The target was an ASCH domain-containing protein from the Patescibacteria group.

Target sequence: MKADISIGFASNLVPLILDGSKTLTYRIGDKYDFLQVGDEVDMRDSSNDKVFSKVKIVEKDYTIFKDLPTDKVGHEVYSSKEEQRATFEKYYGEVKDDDKILILGFTVIEKY

Starting minibinder sequence: GYSPEELEQIQRVLRKNQEAMNPLINGNLGSEEDRREYERRLAEAAEALREARRHPALARRFAEQAQRVRELLAEVRGAQ

Co-folded model of the target and the binder:
Amino acid sequence: MKADISIGFASNLVPLILDGSKTLTYRIGDKYDFLQVGDEVDMRDSSNDKVFSKVKIVEKDYTIFKDLPTDKVGHEVYSSKEEQRATFEKYYGEVKDDDKILILGFTVIEKY
Amino acid sequence: GYSPEELEQIQRVLRKNQEAMNPLINGNLGSEEDRREYERRLAEAAEALREARRHPALARRFAEQAQRVRELLAEVRGAQ
């Protein structure tokens, strides 16, 4: 079995993933391009590197940042595109309108 | 060739990237203090890459590294 890749999240999102209210994540970059619908993957709290659950990927889609909805069901809601940009810049340092965005949908299958 | 200004920016990017990668190479991410320092160094590498991008030839040269640093910064900060 190849290396165990986990998906990292800000600590404040961990309860939302565990209670099922957050079922989508958006990612810039290519680190997670290998994940496919049906794959199982660990979820990690980035503040302490602890794995807190295992999920099954149930959705995979791509868009560009300019087209990314601010209110997609399963994700945190942004009050505006400006707020969404500010949040992405907080995590990534920079975001461009034509940045490719991976959208992964998931359901929790195991909690730790 | 690169201009003298471009060469200076190349060297700055390479130095900041090396400084950001040292915690990973040395395995120094066990404490909260070490993680905060790693994040700080990643942010400095990201800044160096943003400045170098003002030169179009460097933007092309460092495009993959810039994307990698953004991904690492998001990993240490956590993403949505």

Every structure and outcome here reflects how a predictive model saw the interface, and none was measured in a lab.

The first candidate changed the binder's Leu73 to Lys and Gln80 to Val. It was inferior by the score to the starting design, which remained the template, the best design so far. Leu73 had only grazed the target's Tyr91, Tyr92 and Gly93, while Gln80, at the binder's tip, had nestled among target residues Leu13, His75, Tyr78 and Tyr91. The candidate could not be placed reliably, and neither edit could be blamed alone.

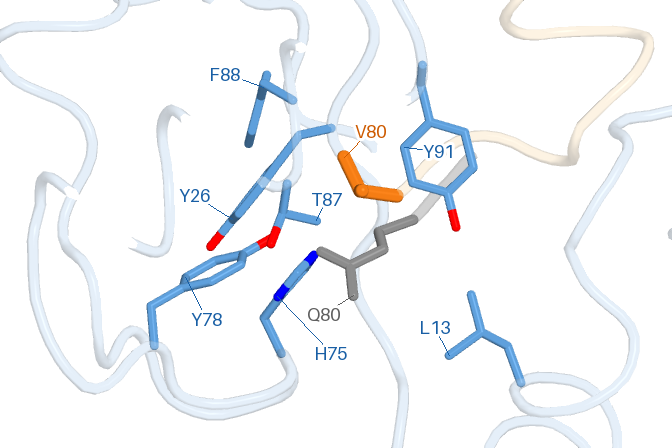
Gln80 to Val, with the old side chain gray, the new one orange, and target residues including Leu13, His75 and Tyr91 blue. Each close-up shows one of several predicted models, with close polar atoms joined by dashes; the description keeps to bonds found in a majority of the models.

Leu73 to Phe with Ala79 to Gly was also inferior by the score. Ala79, in the binder's tail, had rested against the target's Arg27. Glycine may have loosened the tail, or phenylalanine may have been too bulky, but the modelled complex was too uncertain to tell.

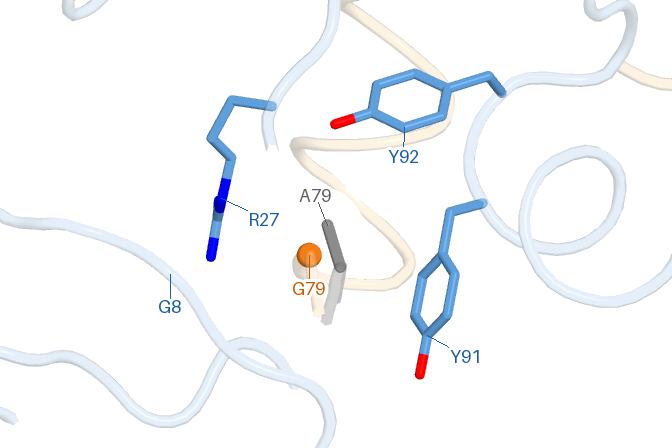
Ala79 to Gly, with the target's Gly8, Arg27, Tyr91 and Tyr92.

Changing Arg53 to Tyr, in the binder's third helix, gave an inferior score. The arginine had formed a salt bridge with the target's Glu94. Tyrosine lacks the positive charge for that pairing, which may be why no dependable binding arrangement emerged.

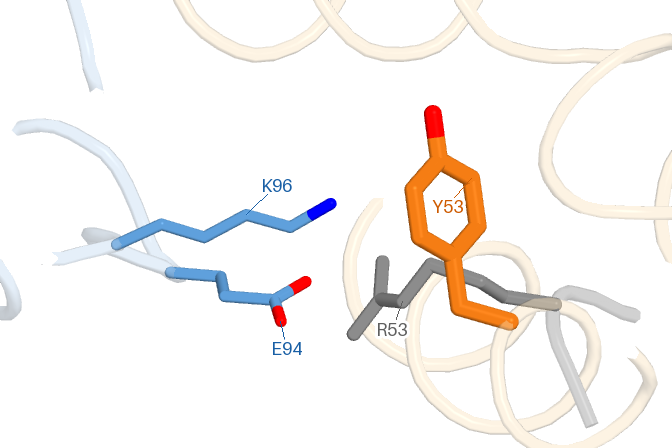
Arg53 to Tyr, beside the target's Glu94 and Lys96.

Arg53 to Ile together with Glu75 to Arg proved inferior by the score. Isoleucine gave up the same bridge, and arginine reversed a charge that had paired with the target's Lys31. Either could have contributed to the binder's uncertain placement.

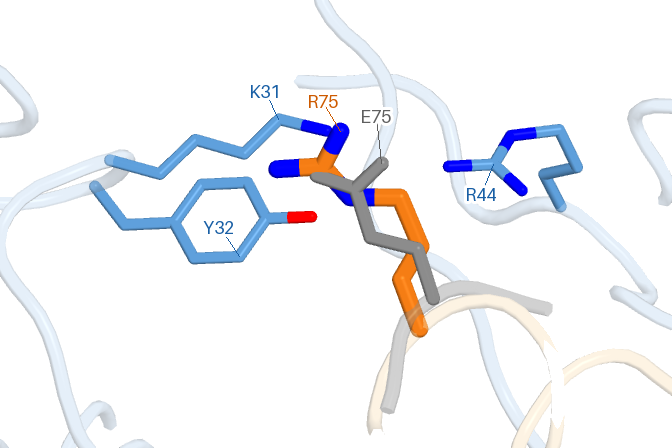
Glu75 to Arg, overlaid on the template's pose near the target's Lys31, Tyr32 and Arg44.

By the score, Arg70 to Met was inferior to the template. From the binder's fourth helix, Arg70 had lain against the target's Tyr92, hydrogen-bonded to its Glu94 backbone and formed a salt bridge with its Asp99. Methionine is long but offers neither polar interaction, a likely reason the model could not settle on a fit.

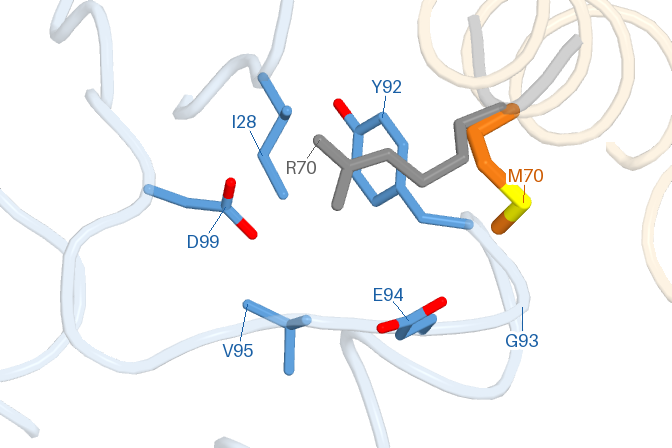
Arg70 to Met, overlaid on the template's pose near the target's Tyr92, Glu94 and Asp99.

The next candidate trimmed Arg35 to Ala and came out inferior by the score. This third-helix arginine had made a salt bridge with the target's Asp49, which a methyl group cannot replace. The predicted docking became unreliable, suggesting that the charge pair helped position the binder.

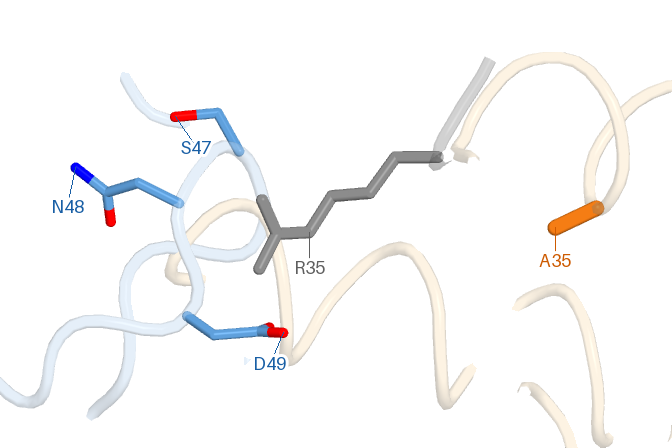
Arg35 to Ala, overlaid on the template's pose beside the target's Ser47, Asn48 and Asp49.

Two edits in the tail, Ala79 to Glu and Gln80 to Thr, made a candidate that was inferior by the score. Glutamate might have paired with the target's Arg27, where alanine had rested, but no trustworthy complex emerged to show it. Threonine, like the valine tried earlier, branches close to the backbone and may have sat awkwardly in glutamine's place by the target's His75 and Tyr91. The two effects could not be separated.

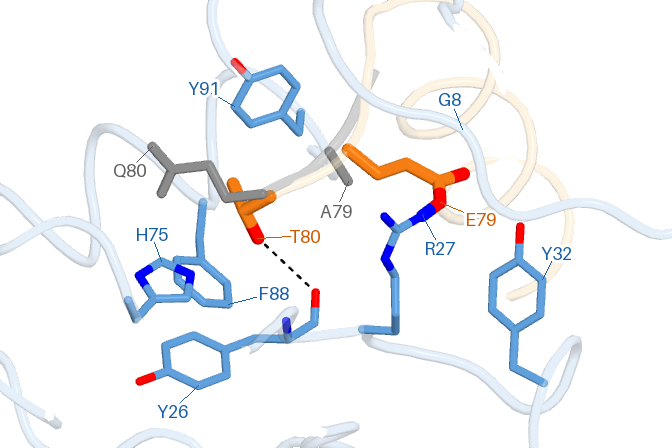
Gln80 to Thr and Ala79 to Glu, with the target's Tyr26, Arg27, His75 and Tyr91.

Ala66 to Ser, in the fourth helix, was superior by the score, and this candidate became the template. The edit added a small polar hydroxyl group, but neither residue touched the target consistently, so the contacts did not explain the gain.

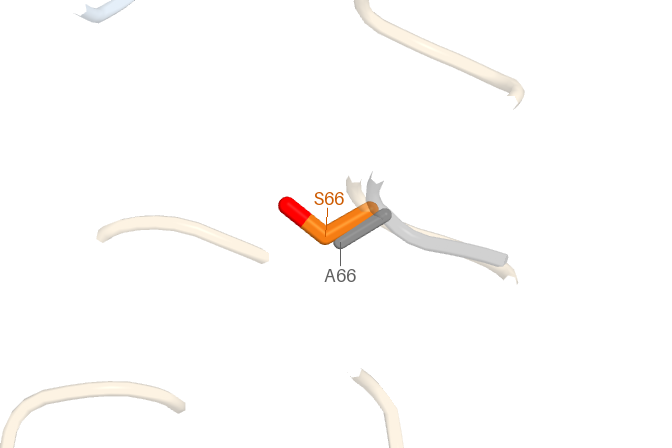
Ala66 to Ser, with no target residue near enough to be drawn.

Ala46 to Val, in the third helix, produced a superior score and was carried forward alongside Ser66. Alanine had made no lasting contact, whereas valine reached the target's Gly93. Glycine leaves its backbone exposed, and a somewhat larger nonpolar side chain plausibly filled the space over it. In the fourth helix, the binder's Glu71 and Ala74 gained contacts with the target's Lys31 and Tyr91, respectively, although Arg70 drew near the like charge of the target's Lys96.

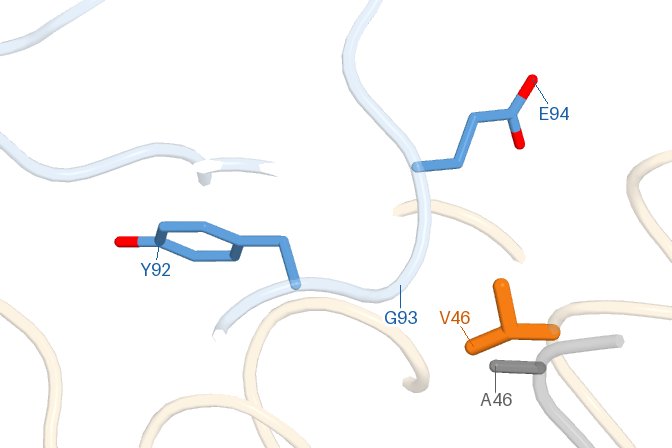
Ala46 to Val, next to the target's Tyr92, Gly93 and Glu94.

Changing Gln67 to Glu left the score about level, and the template stayed as it was. Both side chains lay against the target's Gly29 from the fourth helix. The new negative charge sat close to the target's Asp30, while elsewhere the binder's Arg50 gained a salt bridge with the target's Glu94. The repulsion and the attraction may have offset each other.

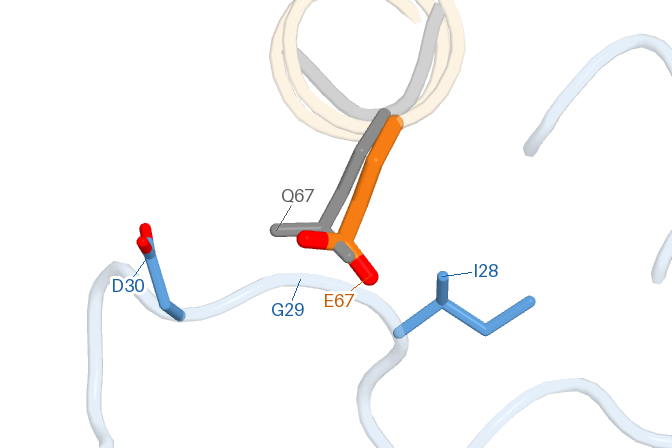
Gln67 to Glu, beside the target's Ile28, Gly29 and Asp30.

A candidate combining Arg70 to Ser and Gln80 to Phe was far inferior by the score. Serine is short and uncharged, unable to reproduce arginine's bridge to the target's Asp99. Phenylalanine brought a bulky ring to the tip and could not make glutamine's hydrogen bonds to the target's Glu76 and Tyr78. Either edit might explain why the binder no longer found a clear position.

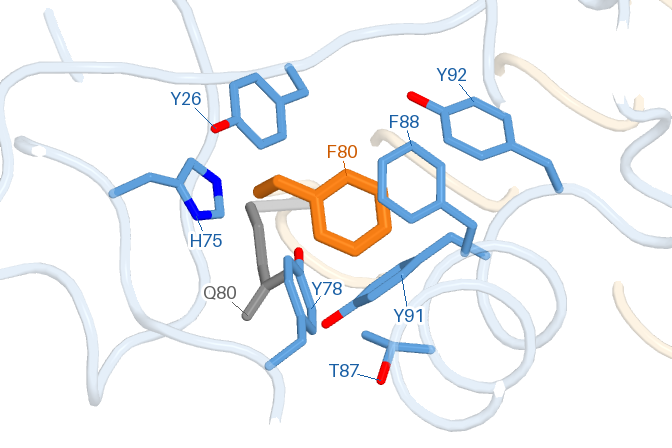
Gln80 to Phe, among the target's Tyr26, His75, Tyr78, Phe88 and Tyr91.

Arg77 to Gly, on its own, was far inferior by the score. Near the end of the fourth helix, the arginine had hydrogen-bonded to the backbone of the target's Lys90 and leaned on its Tyr91. Glycine removes the whole side chain and also tends to fray helices, and both effects probably contributed to the poorly defined complex.

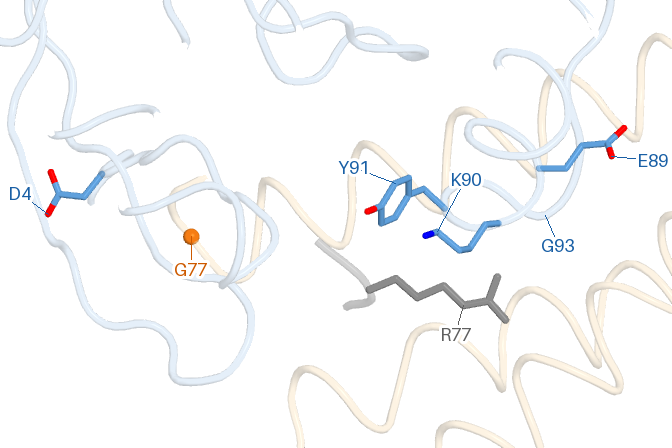
Arg77 to Gly, overlaid on the template's pose near the target's Glu89, Lys90 and Tyr91.

Arg50 to Lys with Glu71 to Pro roughly tied the template by the score and was not kept. In the third helix, lysine stayed against the target's Glu94 but lost arginine's hydrogen bond to the Gly93 backbone. Proline gave up glutamate's hydrogen bonds to the backbone of the target's Asp30 and Lys31 and settled against its Ile28 and Gly29. It also removed a negative charge near Asp30, which may have balanced those losses.

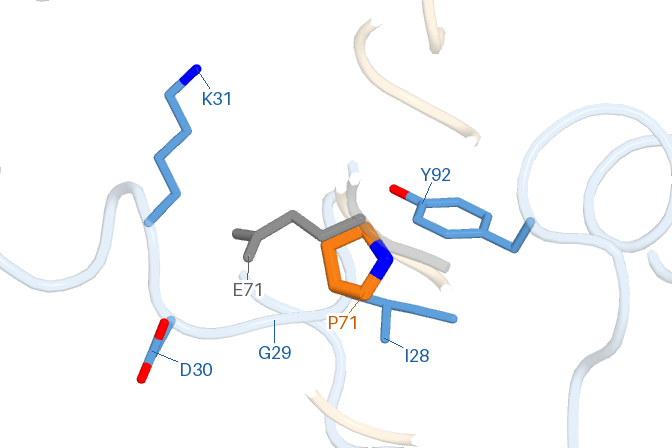
Glu71 to Pro, with the target's Ile28, Gly29, Asp30 and Lys31.

By the score, Arg35 to Lys was comparable to the template, so arginine stayed. Lysine preserved the salt bridge with the target's Asp49, while the hydrogen bonds from binder positions 35 and 75 to the target's Ser46 disappeared. Set beside the earlier alanine, this suggested that positive charge was what mattered most at position 35.

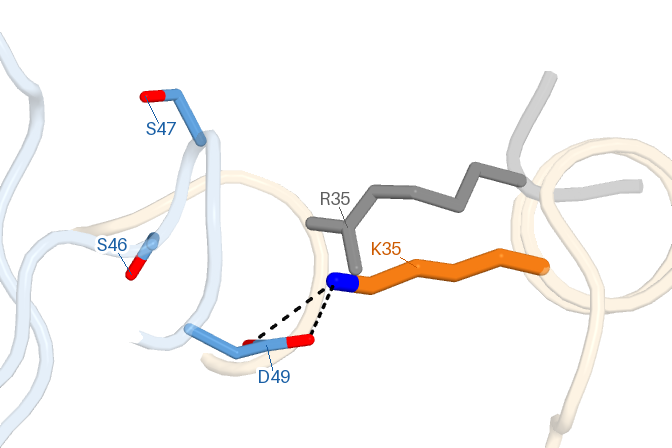
Arg35 to Lys, near the target's Ser46, Ser47 and Asp49.

Changing Glu75 to Phe gave a far inferior score. In the template, this fourth-helix glutamate had formed salt bridges with the target's Arg27, Lys31 and Arg44 and a hydrogen bond with its Tyr32. A neutral ring cannot stand in for an acid in such a positive patch, which was probably why the model lost any firm placement.

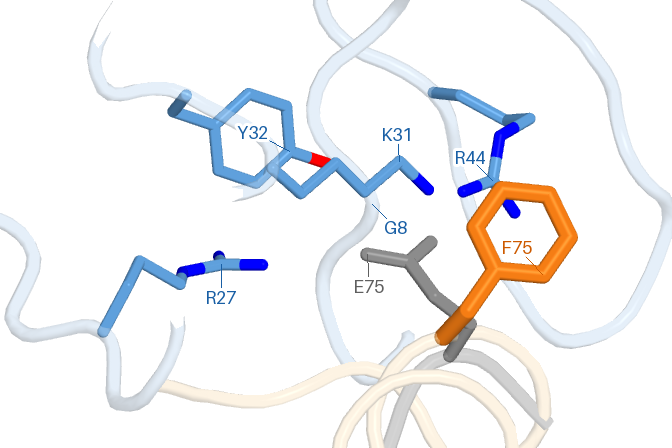
Glu75 to Phe, with the target's Arg27, Lys31, Tyr32 and Arg44.

The pairing of Arg77 to Ala and Gln80 to Met was far inferior by the score as well, with no reliable fit. Alanine suits a helix but could not replace arginine's reach to the target's Lys90 and Tyr91, and methionine lacked the amide that had bonded to its Glu76 and Tyr78. The result was consistent with a need for the Arg77 side chain, though the second edit clouded that reading.

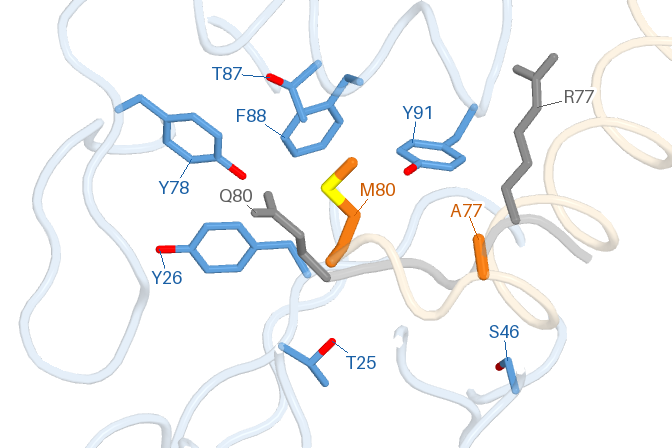
Gln80 to Met and Arg77 to Ala, with the target's Thr25, Tyr26, Tyr78 and Tyr91.

Leu49 to Tyr with Arg50 to Lys was superior by the score, and both third-helix edits entered the template. Neither leucine nor tyrosine made a consistent contact with the target. Lysine again lay against the target's Glu94 without the hydrogen bond to its Gly93. The contacts offered no explanation for the gain, and neither edit had been tested alone.

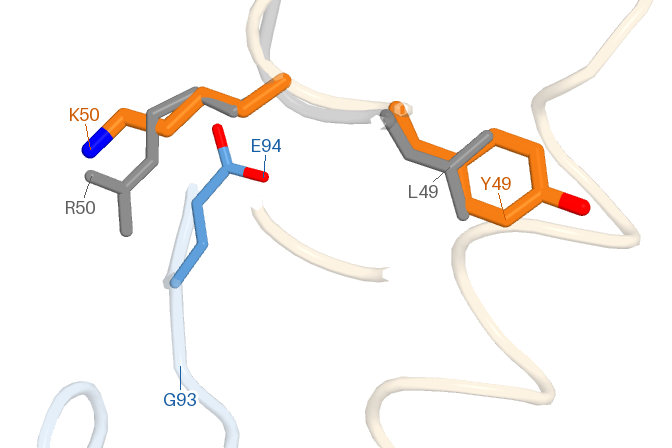
Arg50 to Lys and Leu49 to Tyr, with the target's Gly93 and Glu94.

Glu32 to Pro together with Gln80 to Ala came out superior by the score, and both were kept. Position 32, in the third helix, had no regular contact with the target before or after. Alanine shed glutamine's side-chain contacts with the target's Leu13, His75, Tyr78, Thr87 and Tyr91, yet its backbone kept hydrogen bonds to the target's Lys22 and Thr25 and added one to His75. A small side chain may have let the tip seat more comfortably, though the proline could also have contributed.

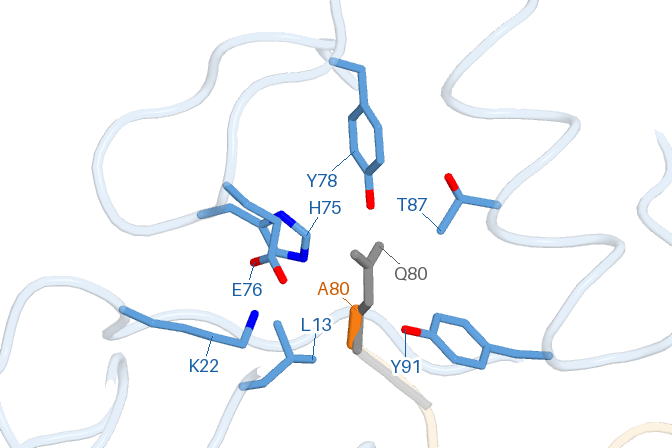
Gln80 to Ala, among the target's Leu13, Lys22, His75, Tyr78 and Tyr91.

That candidate was the best overall, far superior by the score to the starting design and with a confidently predicted interface. It carried Glu32 to Pro, Ala46 to Val, Leu49 to Tyr, Arg50 to Lys, Ala66 to Ser and Gln80 to Ala.

Final minibinder sequence: GYSPEELEQIQRVLRKNQEAMNPLINGNLGSPEDRREYERRLAEAVEAYKEARRHPALARRFAEQSQRVRELLAEVRGAA

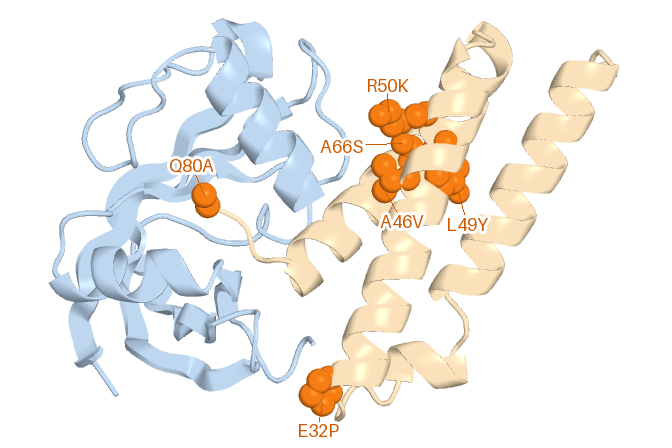
The whole final complex, with the target pale blue, the binder pale orange and the side chains that differ from the start as orange spheres.

For this target, the predictions favored a binder that kept its charged anchors. On the fourth helix, these were Arg70 for the target's Tyr92, Glu94 and Asp99, Glu75 for its Lys31 and Arg44, and Arg77 for its Lys90 and Tyr91. On the third helix, they were Arg53 facing the target's Glu94 and either arginine or lysine at position 35 facing its Asp49.

Around those anchors, the predictions favored valine at binder position 46, over the target's Gly93, and tolerated the edits tried at 50, 67 and 71. The tail did best with alanines at 79 and 80 and its backbone hydrogen-bonded to the target, although it was only ever edited in paired changes. Pro32, Tyr49 and Ser66 belonged to superior candidates without any clear role at the interface. The edits to avoid, by these predictions, were those that stripped an anchor of its charge, and, less certainly, those that put a branched or bulky nonpolar side chain at the tip.